# Mutating a nanobody against NrdH-redoxin

How does a binder grip a surface where acidic and basic side chains lie close together, beside a strand and a hydrophobic patch? A charge that suits one neighbour may repel the next. That is the problem posed by this site on NrdH-redoxin, a small redox protein from a bacterium of the FCB group. The binder is a nanobody, and all structures and binding outcomes here are computed rather than measured.

Target: MKKVTIYSKPDCHLCDIAKERVLNVQKRVPFELEMVDIRGTQVLFDRYCEKIPVVAIDEQEIFVYRVSEKVLEKKLQE

Starting nanobody: QVQLVESGGGLVQAGGSLRLSCAASGSIGRILFMGWYRQAPGKQRELVAVISSRGITRYADSVEGRSTISSDNAKNTVYLQLSSLKPEDTAVYYCNAEVLSRDEEGIRYDYWGQGTQVTVSS

Residues are numbered sequentially along each chain, without an antibody numbering scheme. Each mutant is compared with the working design, the best one so far. Mutations are always in the nanobody.

## R58H

Arg58 in CDR2 lies against the target's Asp46 and Arg47, hydrogen-bonding to the Asp46 backbone but bringing two positive charges close. Does R58H improve binding, or is it a liability?

It is a predicted liability, and Arg58 stays. The mutant cannot be placed reliably on the target. Histidine may be too short to replace arginine's contacts, a loss that would outweigh any relief from repulsion.

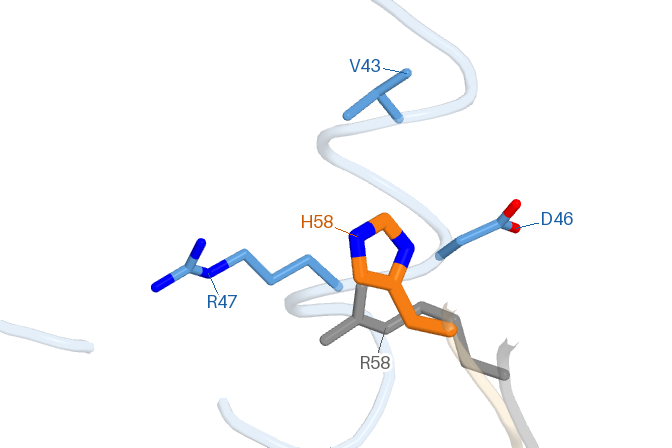
R58H near the target's Val43, Asp46 and Arg47, with the old side chain in gray, the new one in orange and target residues in blue. Throughout, dashed lines are the polar contacts of just the one model drawn; a bond that most other predictions lack is treated as absent in the text.

## I107L

Ile107 in CDR3 rests on the target's hydrophobic Phe63 and Val71. Is I107L favourable or unfavourable for binding?

The prediction is favourable, and Leu107 joins the working design. Leucine touches the same residues, while the nanobody's Glu104 gains contact with Val71. Moving the branch point away from the backbone may let the loop settle better.

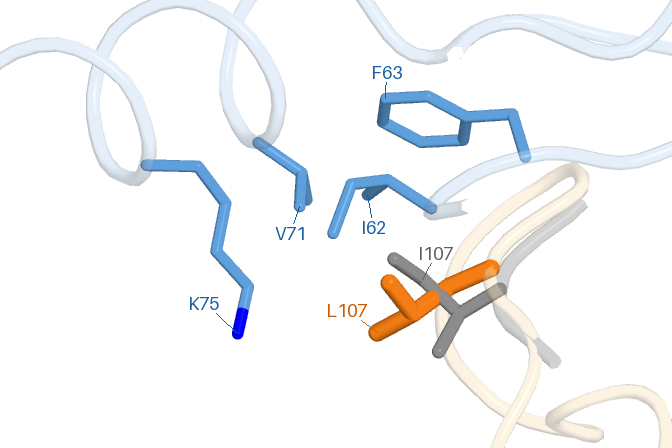
I107L with the target's Ile62, Phe63, Val71 and Lys75.

## L107N

Suppose L107N replaces the leucine that now touches the target's Phe63 and Val71. What happens to binding?

Predicted binding falls sharply, so leucine stays. No dependable binding position emerges. Asparagine is close to leucine in size, but its amide needs hydrogen-bond partners, which these hydrophobic side chains cannot supply. Polarity is the likely fault.

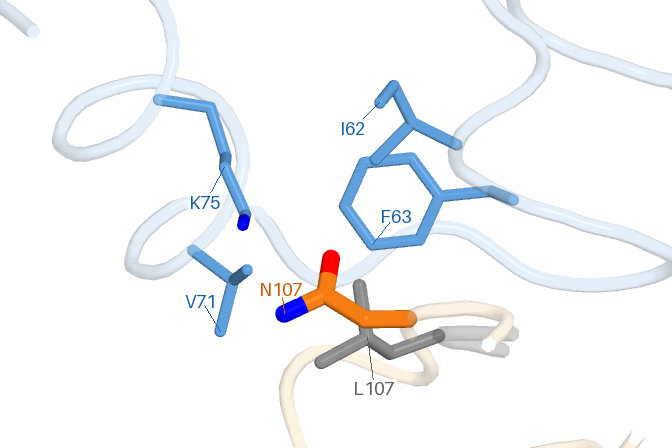
L107N laid onto the earlier design's pose, beside the target's Ile62, Phe63, Val71 and Lys75.

## L107M

L107M puts an unbranched hydrophobic chain where leucine meets the target's Phe63 and Val71. Does it reduce affinity?

Yes, modelled affinity decreases, and the mutation is dropped. Methionine keeps Phe63 but loses Val71. Hydrophobicity alone seems insufficient: a more flexible chain may fill this patch less well.

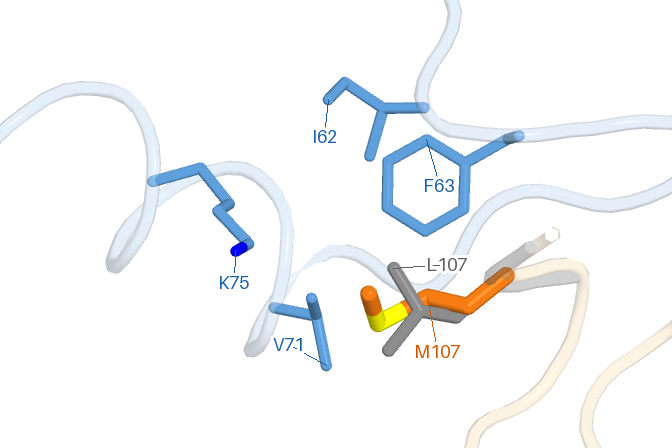
L107M with the target's Ile62, Phe63, Val71 and Lys75.

## G106A

Gly106 in CDR3 forms a backbone-to-backbone hydrogen bond with Val64 on the target's strand. Does G106A help binding or hinder it?

It is a severe liability in the prediction, and glycine stays. The mutant's position on the target is uncertain. Glycine permits close approach and unusual backbone angles, and even a methyl group could interfere with either.

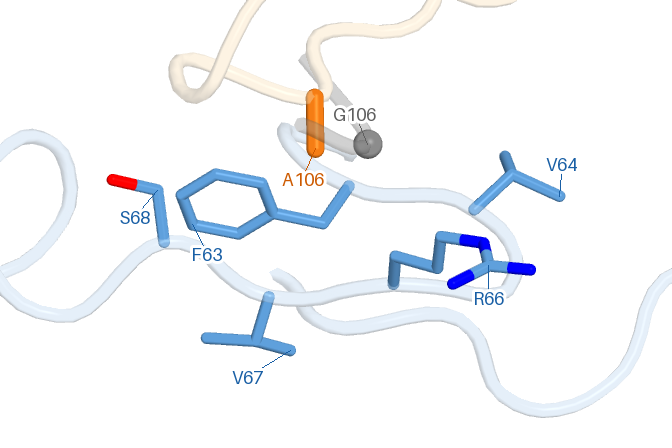
G106A with the target's Phe63, Val64, Arg66, Val67 and Ser68.

## R54N

In the working design, Arg54 of CDR2 forms a salt bridge with the target's Glu50. Is R54N favourable or unfavourable?

It is computed to be unfavourable and is not kept. Asn54 has no lasting target contact. The nanobody's Ser52 also loses its hydrogen bond to Glu50, and Arg58 draws away from Asp46 and Arg47. A long, positive side chain at 54 probably helps hold the whole loop in place.

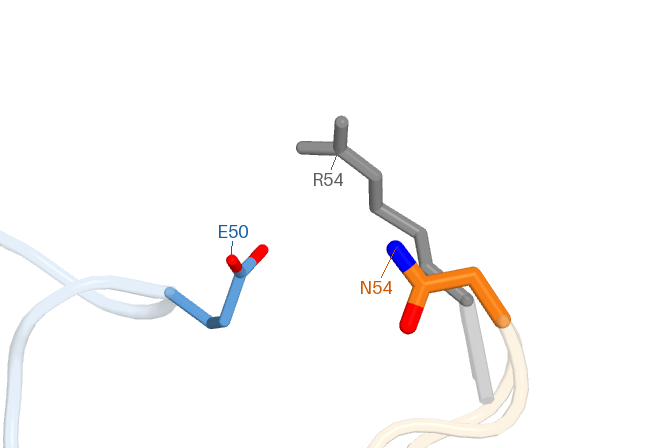
R54N with the target's Glu50.

## I56R

Ile56 in CDR2 lies against the target's Glu50. What happens to binding if I56R is introduced?

Predicted binding increases, and Arg56 is carried forward. It forms a salt bridge with the target's Asp46 and lies along Cys49 and Glu50, although the nanobody's Leu107 loses contact with Val71. Arginine likely suits this acidic area because its long stem preserves packing while its tip adds a complementary charge.

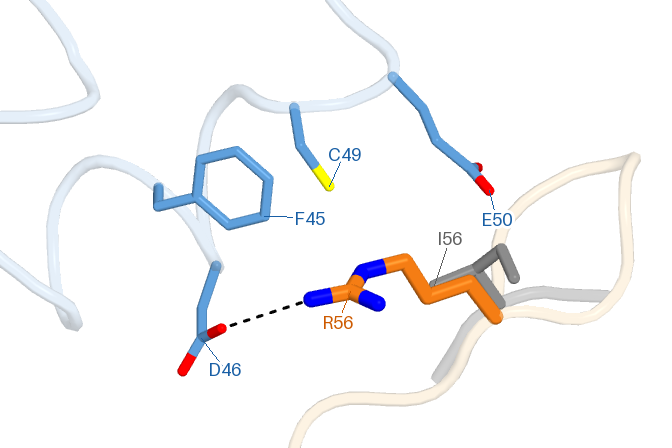
I56R with the target's Phe45, Asp46, Cys49 and Glu50.

## F33Q

Phe33 in CDR1 touches the target's Lys51. Does F33Q, which trades the ring for a polar amide, reduce affinity?

No, predicted affinity rises, and Gln33 enters the working design. Yet glutamine makes no persistent target contact, and other contacts disappear: the nanobody's Leu32 with Tyr65, Glu104 with Val71, and Leu107 with Phe63. The contacts do not explain this gain.

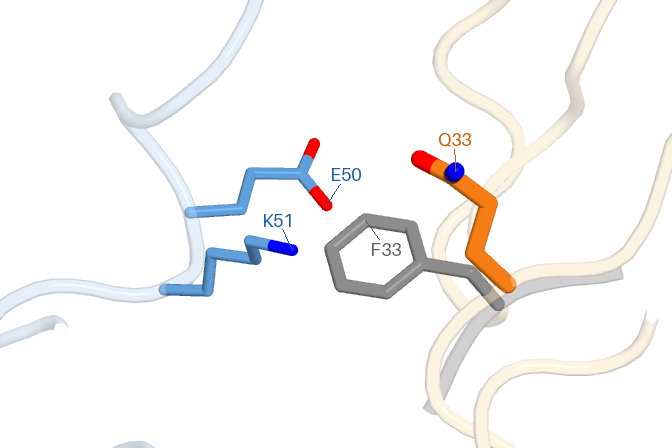
F33Q with the target's Glu50 and Lys51.

## L107F

Leu107 now only grazes the target's Ile62, Phe63, Val71 and Lys75. Does the larger side chain of L107F improve binding, or is it a liability?

Neither; the prediction is about neutral, and leucine stays. Phenylalanine sits more firmly against all these residues, so the patch appears to have room for a ring, but the added contact brings no clear benefit.

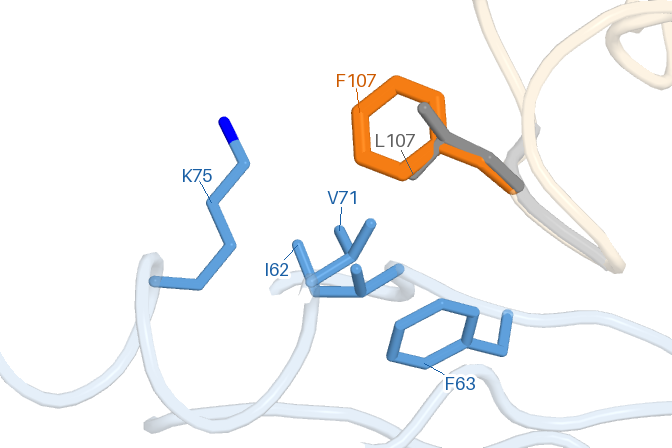
L107F with the target's Ile62, Phe63, Val71 and Lys75.

## E105K

Glu105 in CDR3 forms a salt bridge with the target's Arg21 and leans against Arg66. Is the charge reversal E105K favourable or unfavourable?

The predicted effect is unfavourable, so glutamate stays. Lysine still touches Arg66, and the nanobody's Glu104 regains Val71, but the salt bridge is gone. A positive charge is probably a poor match for these arginines.

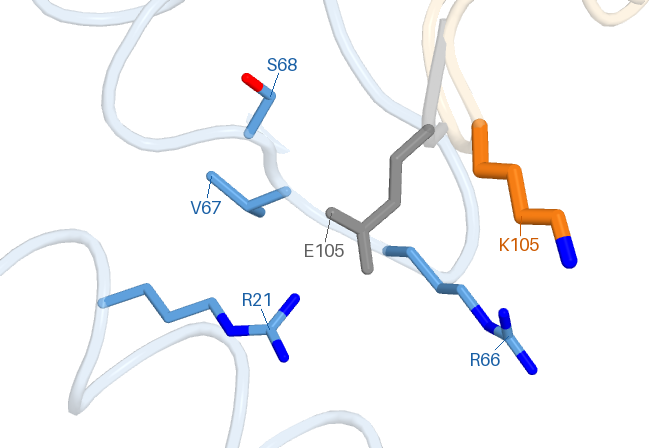
E105K with the target's Arg21, Arg66, Val67 and Ser68.

## R108Y

Arg108 in CDR3 lies across the target's Glu61, Ile62 and Val64, near the like charge of Lys51. It hydrogen-bonds to the Glu61 backbone and pairs its own backbone with that of Ile62. What happens to binding with R108Y?

Predicted binding drops steeply, and arginine stays. Tyrosine keeps the Ile62 pairing, hydrogen-bonds to Lys51 and touches Lys51, Glu61, Phe63 and Val64, but loses the bond to the Glu61 backbone. Elsewhere, the nanobody's Arg56 and Leu100 gain contacts while Arg58 loses its packing against Arg47. The contacts alone do not account for so large a drop; losing the positive charge near Glu61, or inserting a rigid ring, may be responsible.

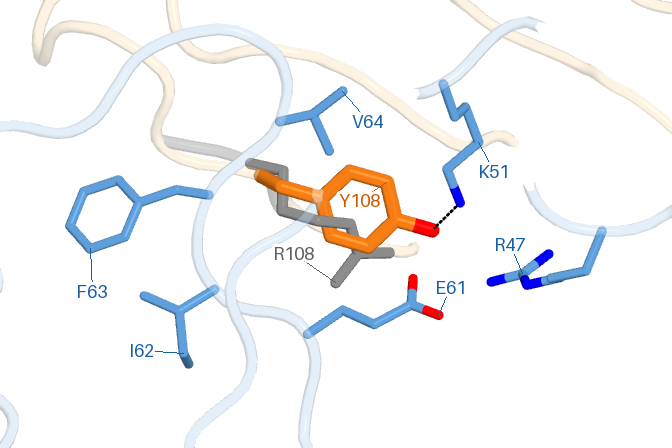
R108Y with the target's Arg47, Lys51, Glu61, Ile62, Phe63 and Val64.

## E105Q

E105Q keeps the shape but removes the charge of the glutamate that bridges to the target's Arg21 and touches Arg66. Does it reduce affinity?

Yes, computed affinity decreases, and Glu105 remains. Like lysine, glutamine keeps the Arg66 contact and loses the salt bridge. Together, these mutants suggest that the negative charge itself matters.

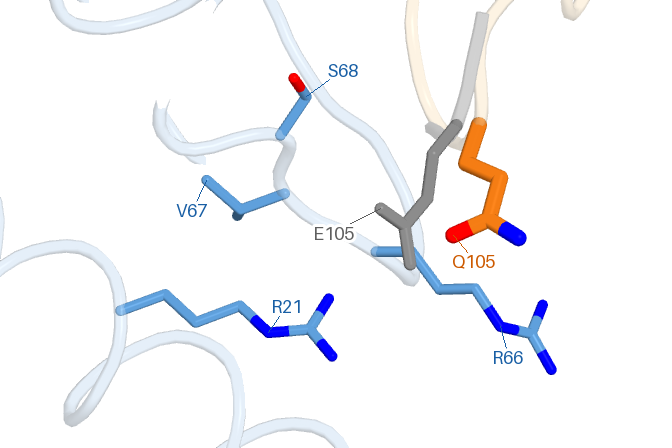
E105Q with the target's Arg21, Arg66, Val67 and Ser68.

## R108K

Arg108 spans the target's Glu61, Ile62 and Val64, with hydrogen bonds to the strand's backbone. Does R108K improve binding, or is it a liability?

Neither; predicted binding is about level, and arginine is retained. Lysine keeps the Ile62 backbone pairing and touches Glu61 and Val64. It gives up the bond to the Glu61 backbone, so losing that bond is unlikely to explain tyrosine's result. A flexible, positive side chain seems to be what counts.

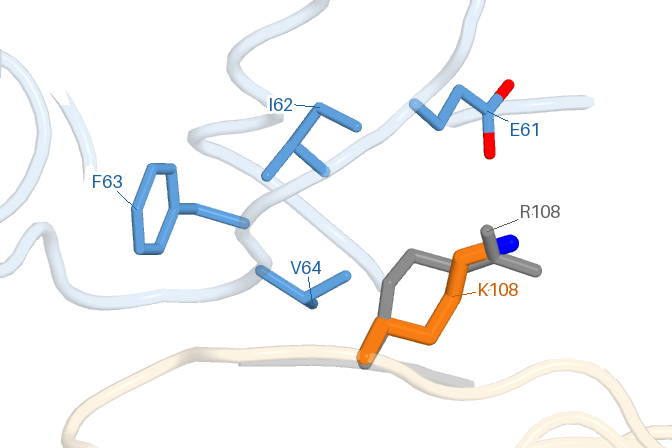
R108K with the target's Glu61, Ile62, Phe63 and Val64.

## R102E

Arg102 in CDR3 has no sustained contact with the target. Is R102E favourable or unfavourable?

Neither; it looks neutral in the prediction and is not adopted. Glutamate makes no lasting contact either, so this position is probably too far from the target for its charge to matter much.

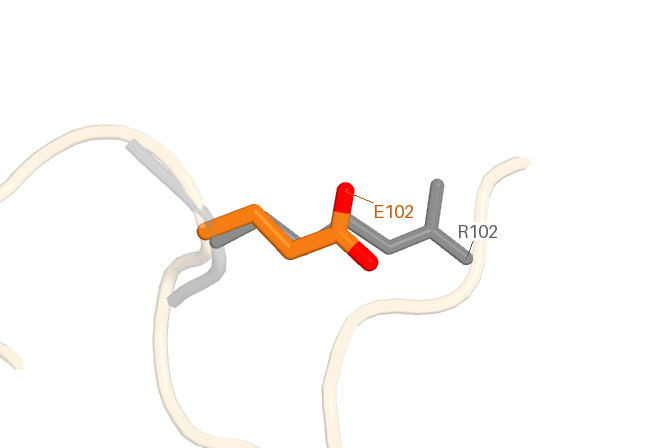
R102E, with no target residue close enough to be drawn.

## G106A alongside Arg56 and Gln33

The working design has since acquired I56R and F33Q, and Gly106 still pairs with the backbone of the target's Val64. What happens to binding if G106A is introduced now?

Predicted binding again falls sharply, and glycine stays. Alanine loses the hydrogen bond and only brushes Ile62, Phe63 and Val64. The nanobody's Glu105 leaves Arg21 and Arg66 for Val71, and Arg108 loses its bond to the Glu61 backbone. New packing by its Glu98 on Lys51 and Leu107 on Phe63 does not compensate. The methyl group appears to displace the surrounding loop.

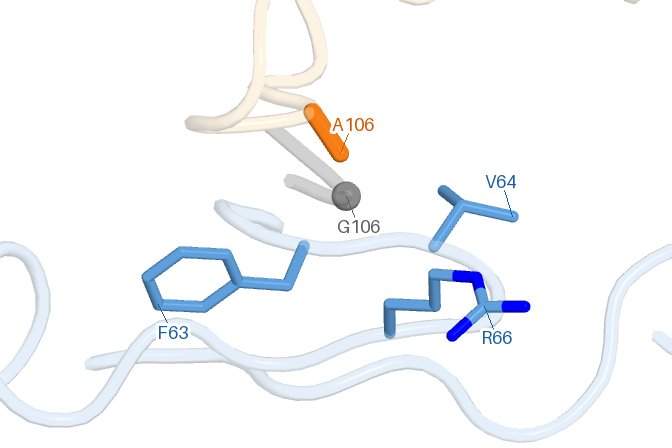
G106A with the target's Phe63, Val64 and Arg66.

## R54K

Arg54 now rests against the target's Glu50 without a steady salt bridge. Does R54K reduce affinity?

No, predicted affinity seems steady, and the working design keeps arginine. Lysine makes the same contact. Unlike asparagine, it preserves both length and positive charge, which probably explains the difference.

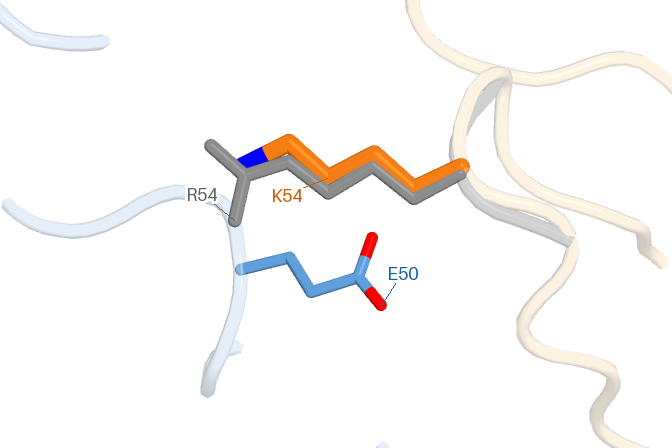
R54K with the target's Glu50.

## What this target wants from a binder

The best design carries I107L, I56R and F33Q. It is predicted to bind far better than the starting nanobody, with a confidently modelled interface.

Best design: QVQLVESGGGLVQAGGSLRLSCAASGSIGRILQMGWYRQAPGKQRELVAVISSRGRTRYADSVEGRSTISSDNAKNTVYLQLSSLKPEDTAVYYCNAEVLSRDEEGLRYDYWGQGTQVTVSS

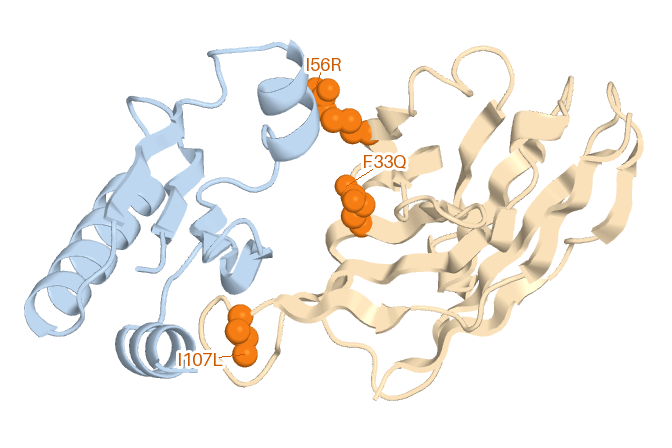
The whole final complex, with the target in pale blue, the nanobody in pale orange and side chains that differ from the start as orange spheres.

In CDR3, the predictions favour backbone pairing with the target's strand: Gly106 with Val64, and a flexible, positive residue at 108, arginine or lysine, with Ile62. They also favour glutamate at 105, facing the target's Arg21 and Arg66. Position 107 does best with leucine or phenylalanine, although Leu107 ends up only lightly engaged.

In CDR2, they favour long, positive side chains around the target's Asp46 and Glu50: arginine or lysine at 54, and arginine at 56 and 58. Arg56 lies along Cys49 and Glu50 in the final model, though its salt bridge to Asp46 does not appear consistently.

Untested nanobody positions add support, with Ser52 hydrogen-bonding to Glu50, Glu98 bridging to Lys51, Leu32 touching Val64 and Leu100 touching Tyr65. Glutamine is preferred to phenylalanine at 33 for unclear reasons, and 102 tolerates either charge.

The predictions argue most strongly against alanine at 106, asparagine at 107 and tyrosine at 108. They also disfavour methionine at 107, removing the negative charge at 105, and shorter, largely uncharged side chains at 54 or 58.